# Reading an antibody interface on a ParB-like protein

One phenylalanine stands out on our target, a ParB-like nuclease family protein from Actinomycetes: every heavy-chain binding loop of our starting antibody Fv leans on it.

Target sequence: MAQCPPEVRRALPMDRWQIDELFRLELPVEPIPITELDWQLSLPLWQRDGIRYQVAPAAVIADPDAYPHHVARVTAADESFPIHVIEHHGRLAVLDGFHRLVKAVMRGATTIDAMRLSRADLAAISRPDSSAA

Starting design: VH: QVQLQQSGPRLVRPSQTLSLTCAISGDSVSRPEIVWSWIRQSPSRGLEWLGRTAYVSRWRNEYAVSVKSRITVNPDTSRNQFTLQLNSVTPEDTALYYCARTDSGREIPGFDYWGQGTLVTVSS VL: QSALTQPASVSGSPGQSITISCTGTSSDGVSFGAVTWYQQHPDKAPKVLLYYYDKRASGVSSRFSGSKSGNTASLTISGLQAEDQADYHCSSVAENQQWVFGGGTKLTVL

A model of the two together, with the target as the first chain:
């Protein structure tokens, strides 16, 4: 399995949050400018042929015909559900909802609905660090 | 194993409200990012999605444009079920009604579990 | 009226391959990437065969395969068997989270 690239590890939170607990958080929904979020779309976040960290979402936006399975996931994304974000190293990082964000970008949206977590919120839903599993 | 069990009246008079219930076992109506839909099927219209409810921090509903003015889908967490109410029915609403599930959290499109179907006739 | 067009019927003989099409329109800007295929036997609810146009659901035979080109998704059933006789539906998501279905295709196995 491909390791998380250094550029991703430096840019995004590496906490091991539990996704079901993330979805249960009751936080205010706010519109966030996409210009605060699009910086991370250049990171190689998505898989290719089952290998993680190969495709930047920005590459899918630029040439969707080259990425039919990623387009399928983007198309299926339900924009009525807000994404989850957290401030990380002075920028807003997406915890969940990259396909929804890409769908909004491709549609030409200027904002996206999001729930903003505090560090305490993220800590409360994260597993303790473990180097073996 | 997820199972959806439908109930409700099979005959409804024109102008009345059609009400159906879908009881869930093996899953929770409030499980985050699971979408609970109503779909109907008739010979003239085929399969037709009507609307849905889903929980993500709060209950969120979407309805088909064709019925938006007449439809409500309500979750009931205490009974682990969800309901369809379709107001002001006409004979055009005669159909086989299904409840169905979508796993939106895994971004899997489509309806992976269906109820058994309830044939509702709208007639004088 | 359906935003996805399917042939009303198709037929084939046991052992043959058949293909069922599902064609979308470009109205409302629908991207044709998230097609789901269903099989429906008489008096039964639909059952998922494929997601994302070509991914088989758990337990579905490799005789069922999918593809897409432009605004058309295709379901191919190889090695036809009598139990494949059923109605076949496609679905996708149009703009504003509006789920749409094709009109359905009746497959007859001769």
């Amino acid at each position: 399995m491909a390791q998380c690239p250094p550029e991703v590890r430096r840019a995004l939170p590496m906490d091991r949050w539990q996704i079901d607990e993330l979805f249960r958080l009751e936080l205010p929904v706010e519109p966030i400018p996409i210009t605060e979020l699009d910086w991370q779309l250049s990171l190689p976040l998505w898989q290719r042929d089952g290998i993680r960290y190969q495709v930047a979402p920005a590459a899918v936006i630029a040439d969707p015909d080259a990425y039919p399975h990623h387009v399928a996931r983007v198309t299926a994304a339900d924009e009525s559900f807000p994404i989850h974000v957290i401030e990380h190293h002075g920028r807003l990082a997406v915890l969940d909802g990259f396909h929804r964000l890409v769908k909004a970008v491709m549609r030409g949206a200027t904002t996206i609905d999001a729930m903003r977590l505090s560090r305490a919120d993220l800590a409360a839903i994260s597993r303790p660090d473990s180097s073996a599993a | 194993q997820v199972q959806l069990q439908q109930s409700g009246p099979r005959l409804v008079r024109p102008s009345q409200t059609l009400s159906l219930t879908c009881a869930i076992s093996g899953d929770s109506v409030s499980r985050p990012e699971i979408v609970w839909s109503w779909i109907r099927q008739s010979p003239s219209r085929g399969l037709e999605w009507l609307g849905r409810t889903a929980y993500v921090s709060r209950w969120r509903n979407e309805y088909a444009v064709s019925v938006k003015s007449r439809i409500t889908v309500n979750p009931d967490t205490s009974r682990n079920q969800f309901t369809l109410q379709l107001n002001s029915v006409t004979p055009e609403d005669t159909a086989l009604y299904y409840c169905a599930r979508t796993d939106s959290g895994r971004e899997i499109p489509g309806f992976d579990y269906w109820g058994q179907g309830t044939l509702v006739t709208v007639s004088s | 009226q359906s935003a996805l067009t399917q042939p009303a019927s198709v037929s084939g003989s046991p052992g043959q391959s058949i293909t069922i099409s599902c064609t979308g329109t470009s109205s409302d800007g629908v991207s044709f990437g998230a097609v789901t295929w269903y099989q429906q036997h008489p008096d039964k609810a639909p059952k998922v065969l494929l997601y994302y146009y070509d991914k088989r659901a758990s337990g579905v035979s490799s005789r069922f395969s999918g593809s897409k080109s432009g605004n058309t998704a295709s379901l191919t059933i190889s090695g036809l068997q009598a139990e494949d006789q059923a109605d076949y539906h496609c679905s996708s998501v149009a703009e504003n989270q509006q789920w749409v279905f094709g009109g359905g295709t009746k497959l007859t196995v001769l």

That residue is Phe81, with numbering running sequentially along each chain rather than by an antibody scheme. The heavy chain also reaches target Phe23, while the light chain lies along a target helix from His69 to Ala76. All structures and binding effects here are computed predictions, not laboratory measurements.

We compare each candidate with the current lead, initially the starting design.

## The heavy-chain H1 loop and the light-chain rim

Heavy-chain Pro32 rests against target Phe23 and Arg24, and light-chain Gly33 just grazes target Ala72 and Thr75. What happens with glutamine in place of Pro32 and tryptophan in place of Gly33?

Prediction: This candidate is predicted to bind far more weakly, and we keep the starting design. No reliable bound arrangement emerges, leaving no contacts to inspect. Tryptophan may crowd the helix, but we cannot separate the swaps.

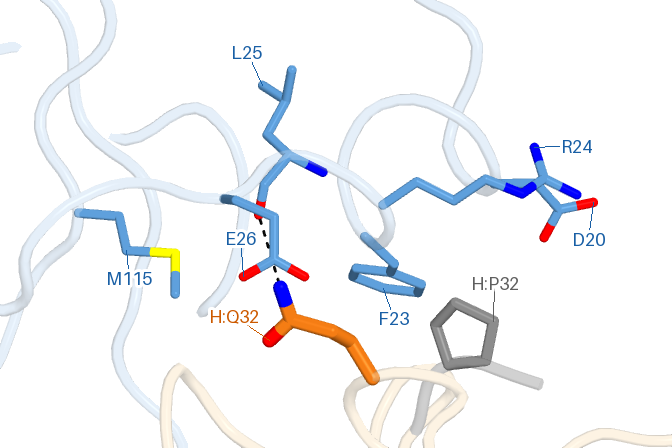
Glutamine (orange) in place of heavy-chain Pro32 (gray), with target residues including Phe23 and Arg24 in blue. Only one of the repeated predictions is pictured each time, with dashes for its possible hydrogen bonds; the description keeps to bonds found in a majority of the models.

Suppose we change only that proline beside target Phe23 and Arg24. How does arginine in place of heavy-chain Pro32 fare?

Prediction: Computed binding is about the same, so the current lead stands. Arginine keeps the contact with target Arg24 and forms a salt bridge with Glu26, but leaves Phe23. The gain and loss may cancel.

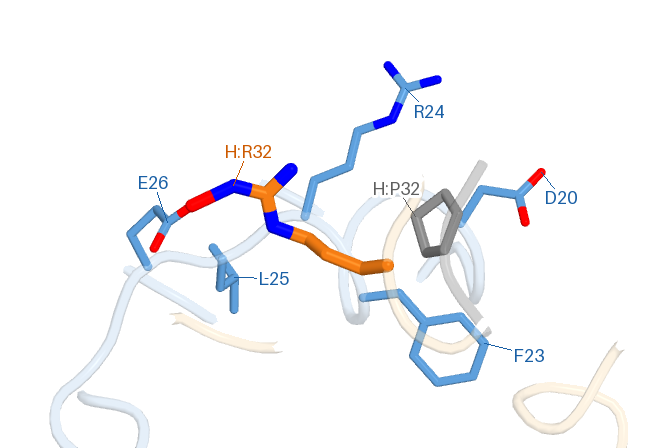
Arginine in place of heavy-chain Pro32, near target Phe23, Arg24 and Glu26.

Light-chain Asp54 touches and hydrogen-bonds to target His69. What if serine in place of Asp54 accompanies arginine in place of heavy-chain Pro32, the neighbour of target Phe23 and Arg24?

Prediction: The pair is predicted to bind more weakly and is set aside. Arginine touches only target Glu26, and serine finds no lasting partner. Light-chain Ala34 also loses target Thr75 and Ala76, and light-chain Tyr53 loses its hydrogen bond to His69. Since arginine alone is neutral, suspicion falls on serine or the combination, perhaps through a wider loosening along the helix.

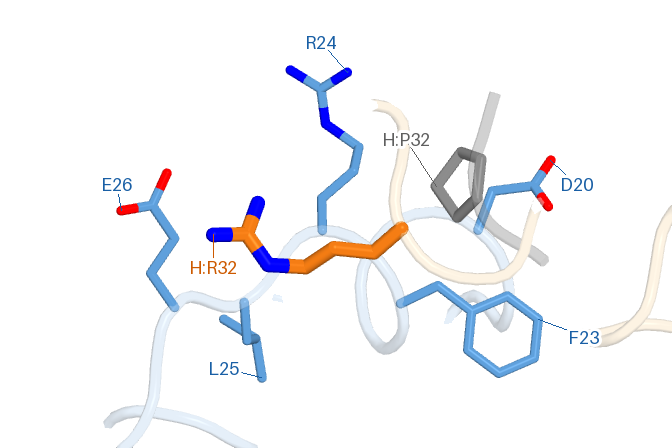
Arginine in place of heavy-chain Pro32, shown with target Asp20, Arg24 and Glu26.

Heavy-chain Glu33 lies against target Phe23 and Phe81. It forms a salt bridge with target Arg100 but sits near the similarly charged Asp96. Would arginine in place of Glu33 suit this mixed neighbourhood?

Prediction: The candidate is predicted to bind far more tightly and becomes the current lead. Arginine still touches both phenylalanines and now pairs with Asp96, although it lies near the positive Arg100. A plausible reading is that a negative charge beside Asp96 costs more than the bridge to Arg100 repays.

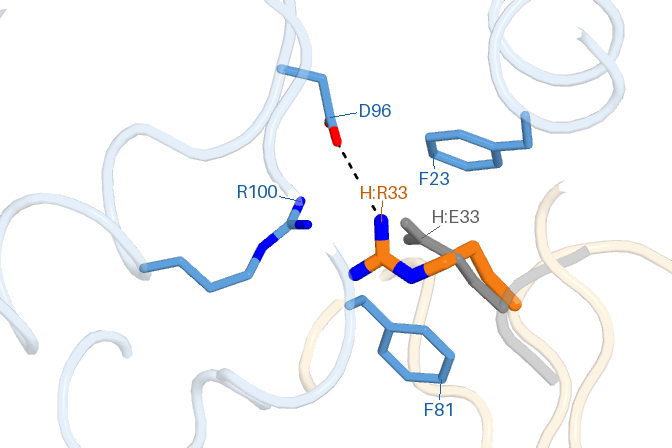
Arginine in place of heavy-chain Glu33, among target Phe23, Phe81, Asp96 and Arg100.

## The light-chain L1 and heavy-chain H2 loops

With heavy-chain Arg33 carried forward, consider light-chain Gly33, which only brushes target Ala72 and Thr75. What does serine in place of Gly33 do?

Prediction: Modelled binding hardly changes, and glycine stays. Serine settles against target Val71 and Ala72. Elsewhere, heavy-chain Arg33 trades target Phe81 and Asp96 for Ile19 and a salt bridge with Asp20, a shift with no obvious local explanation.

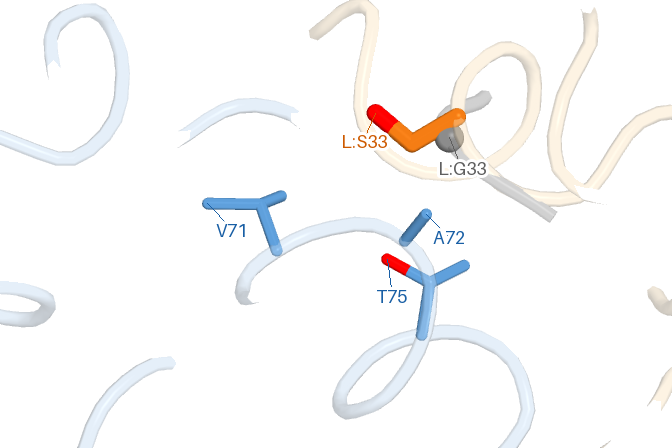
Serine in place of light-chain Gly33, beside target Val71, Ala72 and Thr75.

Heavy-chain Arg33 engages target Phe23, Phe81 and Asp96. Heavy-chain Ser57 hydrogen-bonds to the target backbone at Phe23 and Leu25 and touches Met115. What follows from glutamine in place of Arg33 and tryptophan in place of Ser57?

Prediction: We expect this candidate to bind more weakly, and neither swap is kept. Glutamine retains the phenylalanine contacts without the salt bridge. Tryptophan spreads over target Glu26, Leu27, Pro28 and Met115, exchanging serine's hydrogen bonds for one to the Leu27 backbone. The added packing may not repay the lost polar interactions, though either swap could be responsible.

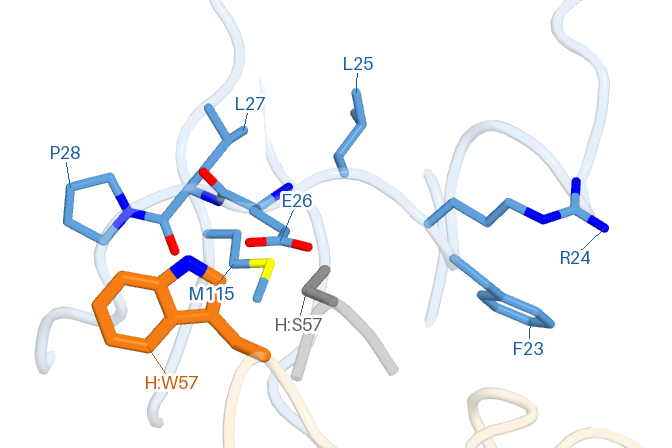
Tryptophan in place of heavy-chain Ser57, with target Glu26, Leu27, Pro28 and Met115.

Return to the glycine that skims target Ala72 and Thr75. How about asparagine in place of light-chain Gly33?

Prediction: It is predicted to bind about as tightly as the current lead, which we retain. Like serine, asparagine meets target Val71 and Ala72. Heavy-chain Glu107 meanwhile gains contact with target Arg73 and Ala76 but loses its hydrogen bond to His99. Modest, neutral side chains seem to fit here without adding much.

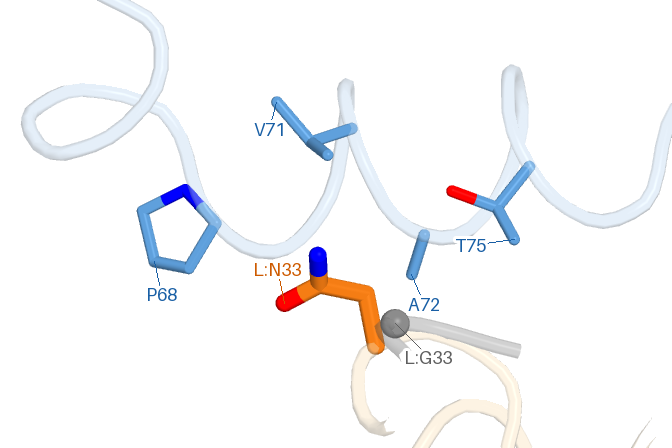
Asparagine in place of light-chain Gly33, near target Pro68, Val71, Ala72 and Thr75.

Heavy-chain Arg60 rests on target Phe81 and Pro82, whereas light-chain Phe32 scarcely reaches target Thr75. What do you expect from alanine in place of Arg60 and asparagine in place of Phe32?

Prediction: This candidate is predicted to bind more tightly, and both swaps enter the current lead. Alanine makes no sustained contact, and heavy-chain Glu107 loses its hydrogen bond to target His99. Asparagine, however, nestles against target Val71 and Thr75, hydrogen-bonds to Thr75, and makes a backbone-to-backbone hydrogen bond with Ala72. That closer fit could explain the gain, but removing the arginine may also contribute.

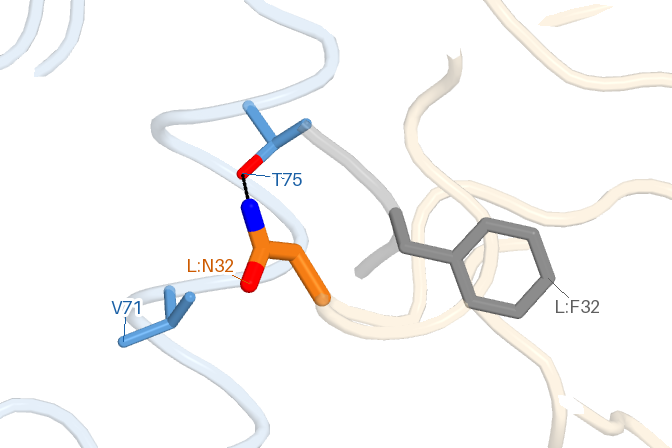
Asparagine in place of light-chain Phe32, beside target Val71 and Thr75.

## Along the target helix

Light-chain Asn32 now engages target Val71, Ala72 and Thr75, and heavy-chain Ser104 touches target Phe81. What about serine in place of Asn32, with asparagine in place of Ser104?

Prediction: Predicted binding stays level, and neither swap is adopted. Heavy-chain Asn104 still touches Phe81. Light-chain Ser32 keeps the backbone bond to Ala72 and the Thr75 packing, but loses Val71 and the Thr75 hydrogen bond. Perhaps a compact residue that lets the backbone approach matters more than the particular side chain.

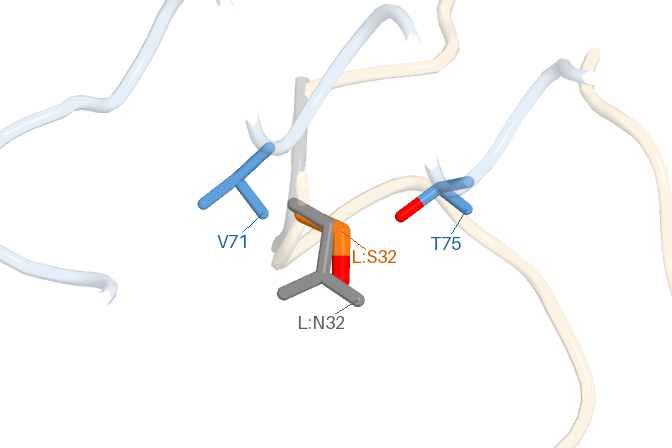
Serine in place of light-chain Asn32, with target Val71 and Thr75.

Light-chain Asp54 still contacts and hydrogen-bonds to target His69. Where does glutamine in place of Asp54 leave us?

Prediction: The candidate is expected to bind about equally well, and aspartate stays. Glutamine has no stable contact, and light-chain Tyr53 also lets go of His69. This suggests that the His69 contacts are dispensable here, and that their loss alone may not explain the earlier candidate with serine at this position.

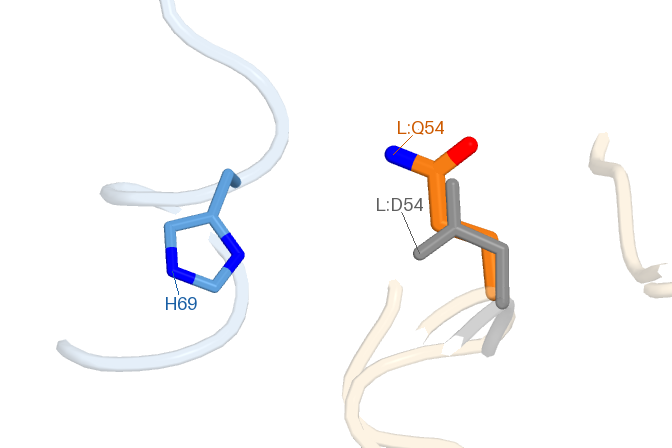
Glutamine in place of light-chain Asp54, shown with target His69.

Heavy-chain Arg58 has no persistent target partner, and light-chain Gly33 lightly brushes target Ala72. What comes of valine in place of Arg58 and glutamate in place of Gly33?

Prediction: The result is predicted to bind far more weakly, so the current lead remains. Valine likewise stays out of steady contact. Glutamate presses against target Pro68 and Ala72, while neighbouring light-chain Asn32 loses target Val71 and its hydrogen bonds to Ala72 and Thr75. The longer, charged side chain may displace the loop, although valine could do indirect harm.

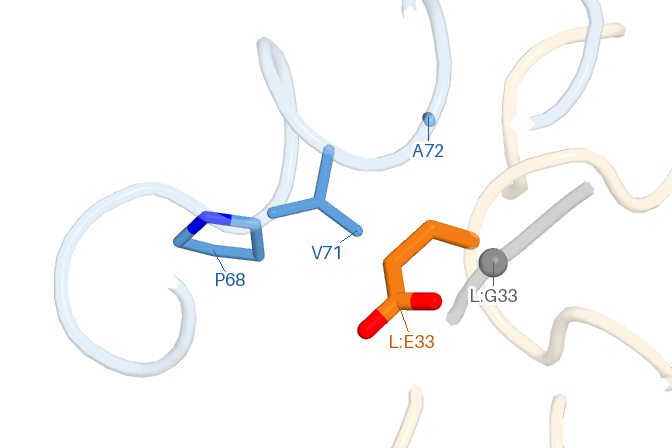
Glutamate in place of light-chain Gly33, near target Pro68, Val71 and Ala72.

## The aromatic patch and its flanks

Heavy-chain Arg33 touches target Phe23 and Phe81, pairs with Asp96 and lies near Arg100. How does tyrosine in place of Arg33 compare?

Prediction: The two are predicted to bind similarly, and arginine stays. Tyrosine contacts both phenylalanines and target His84, and hydrogen-bonds to the target backbone at Pro82. A salt bridge therefore seems optional: aromatic packing and a hydrogen bond may substitute, while also avoiding a negative charge near Asp96.

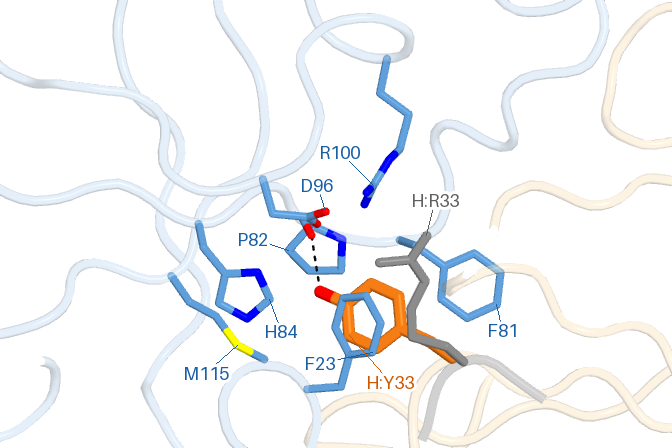
Tyrosine in place of heavy-chain Arg33, among target Phe23, Phe81, Pro82 and His84.

Heavy-chain Pro32 still rests on target Phe23 and Arg24. With arginine now its neighbour in the loop, what does arginine in place of Pro32 do?

Prediction: Once more, computed binding is essentially unchanged, and proline is kept. This time arginine preserves both contacts and adds the salt bridge to target Glu26. That bridge may be worth little, as often happens when water competes for the charges.

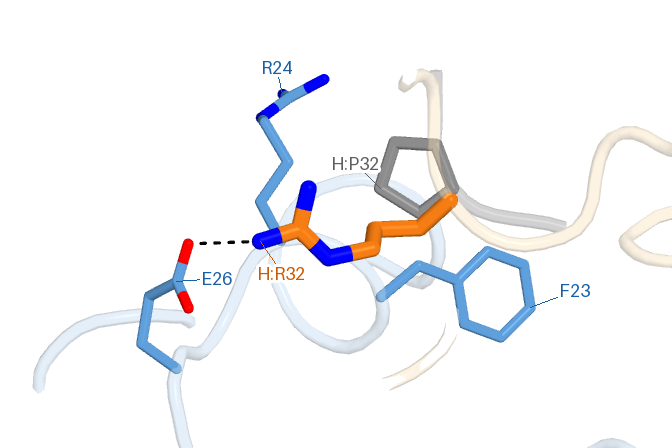
Arginine in place of heavy-chain Pro32, beside target Phe23, Arg24 and Glu26.

Light-chain Ala34 sits against target Thr75 and Ala76, and light-chain Gln97 against target Asp78. What if we put phenylalanine in place of Ala34 and leucine in place of Gln97?

Prediction: This pair is predicted to bind more weakly and is dropped. Both positions keep their partners, but heavy-chain Pro109 loses target Ala76. The ring may crowd that contact, or leucine may be a poor neighbour for the charged Asp78. Neither effect is isolated.

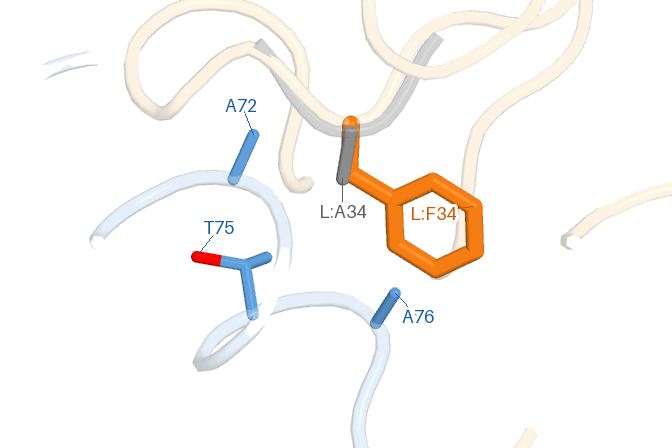
Phenylalanine in place of light-chain Ala34, with target Ala72, Thr75 and Ala76.

## The whole interface

The best design in this series carries arginine in place of heavy-chain Glu33, alanine in place of heavy-chain Arg60 and asparagine in place of light-chain Phe32. It is predicted to bind far more tightly than the start, with a confidently modelled interface.

Final design: VH: QVQLQQSGPRLVRPSQTLSLTCAISGDSVSRPRIVWSWIRQSPSRGLEWLGRTAYVSRWANEYAVSVKSRITVNPDTSRNQFTLQLNSVTPEDTALYYCARTDSGREIPGFDYWGQGTLVTVSS VL: QSALTQPASVSGSPGQSITISCTGTSSDGVSNGAVTWYQQHPDKAPKVLLYYYDKRASGVSSRFSGSKSGNTASLTISGLQAEDQADYHCSSVAENQQWVFGGGTKLTVL

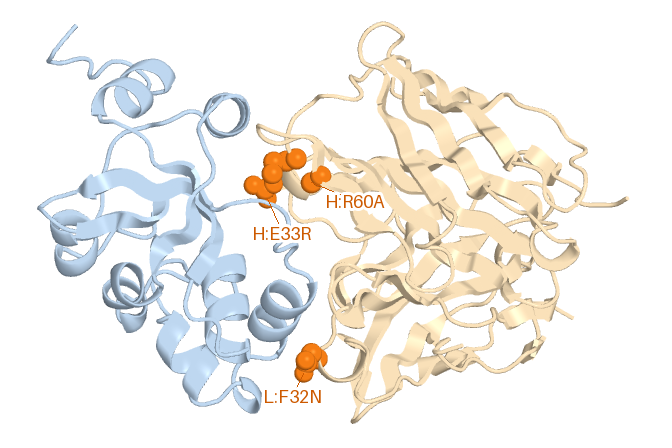
The final complex, with the target pale blue, the binder pale orange and side chains that differ from the start as orange spheres.

So what does this target want? The predictions most clearly favor arginine or tyrosine at heavy-chain position 33, covering target Phe23 and Phe81 without placing an acid beside Asp96. Heavy-chain Val35, Ala54, Val56 and Ser104 complete the packing around Phe81, and heavy-chain Arg52 pairs with target Asp78, though none is tested alone.

Along the helix, the predictions favor a compact polar residue, asparagine or serine, at light-chain position 32, with its backbone bonded to target Ala72. That preference is seen only alongside heavy-chain Ala60. Light-chain position 33 accepts glycine, serine or asparagine, while reaching for target Glu26 from heavy-chain position 32 brings no predicted gain.

With the caution due to paired swaps, the predictions argue against tryptophan or glutamate at light-chain position 33, tryptophan at heavy-chain position 57, serine at light-chain position 54, and bulky hydrophobic replacements for light-chain Ala34 and Gln97.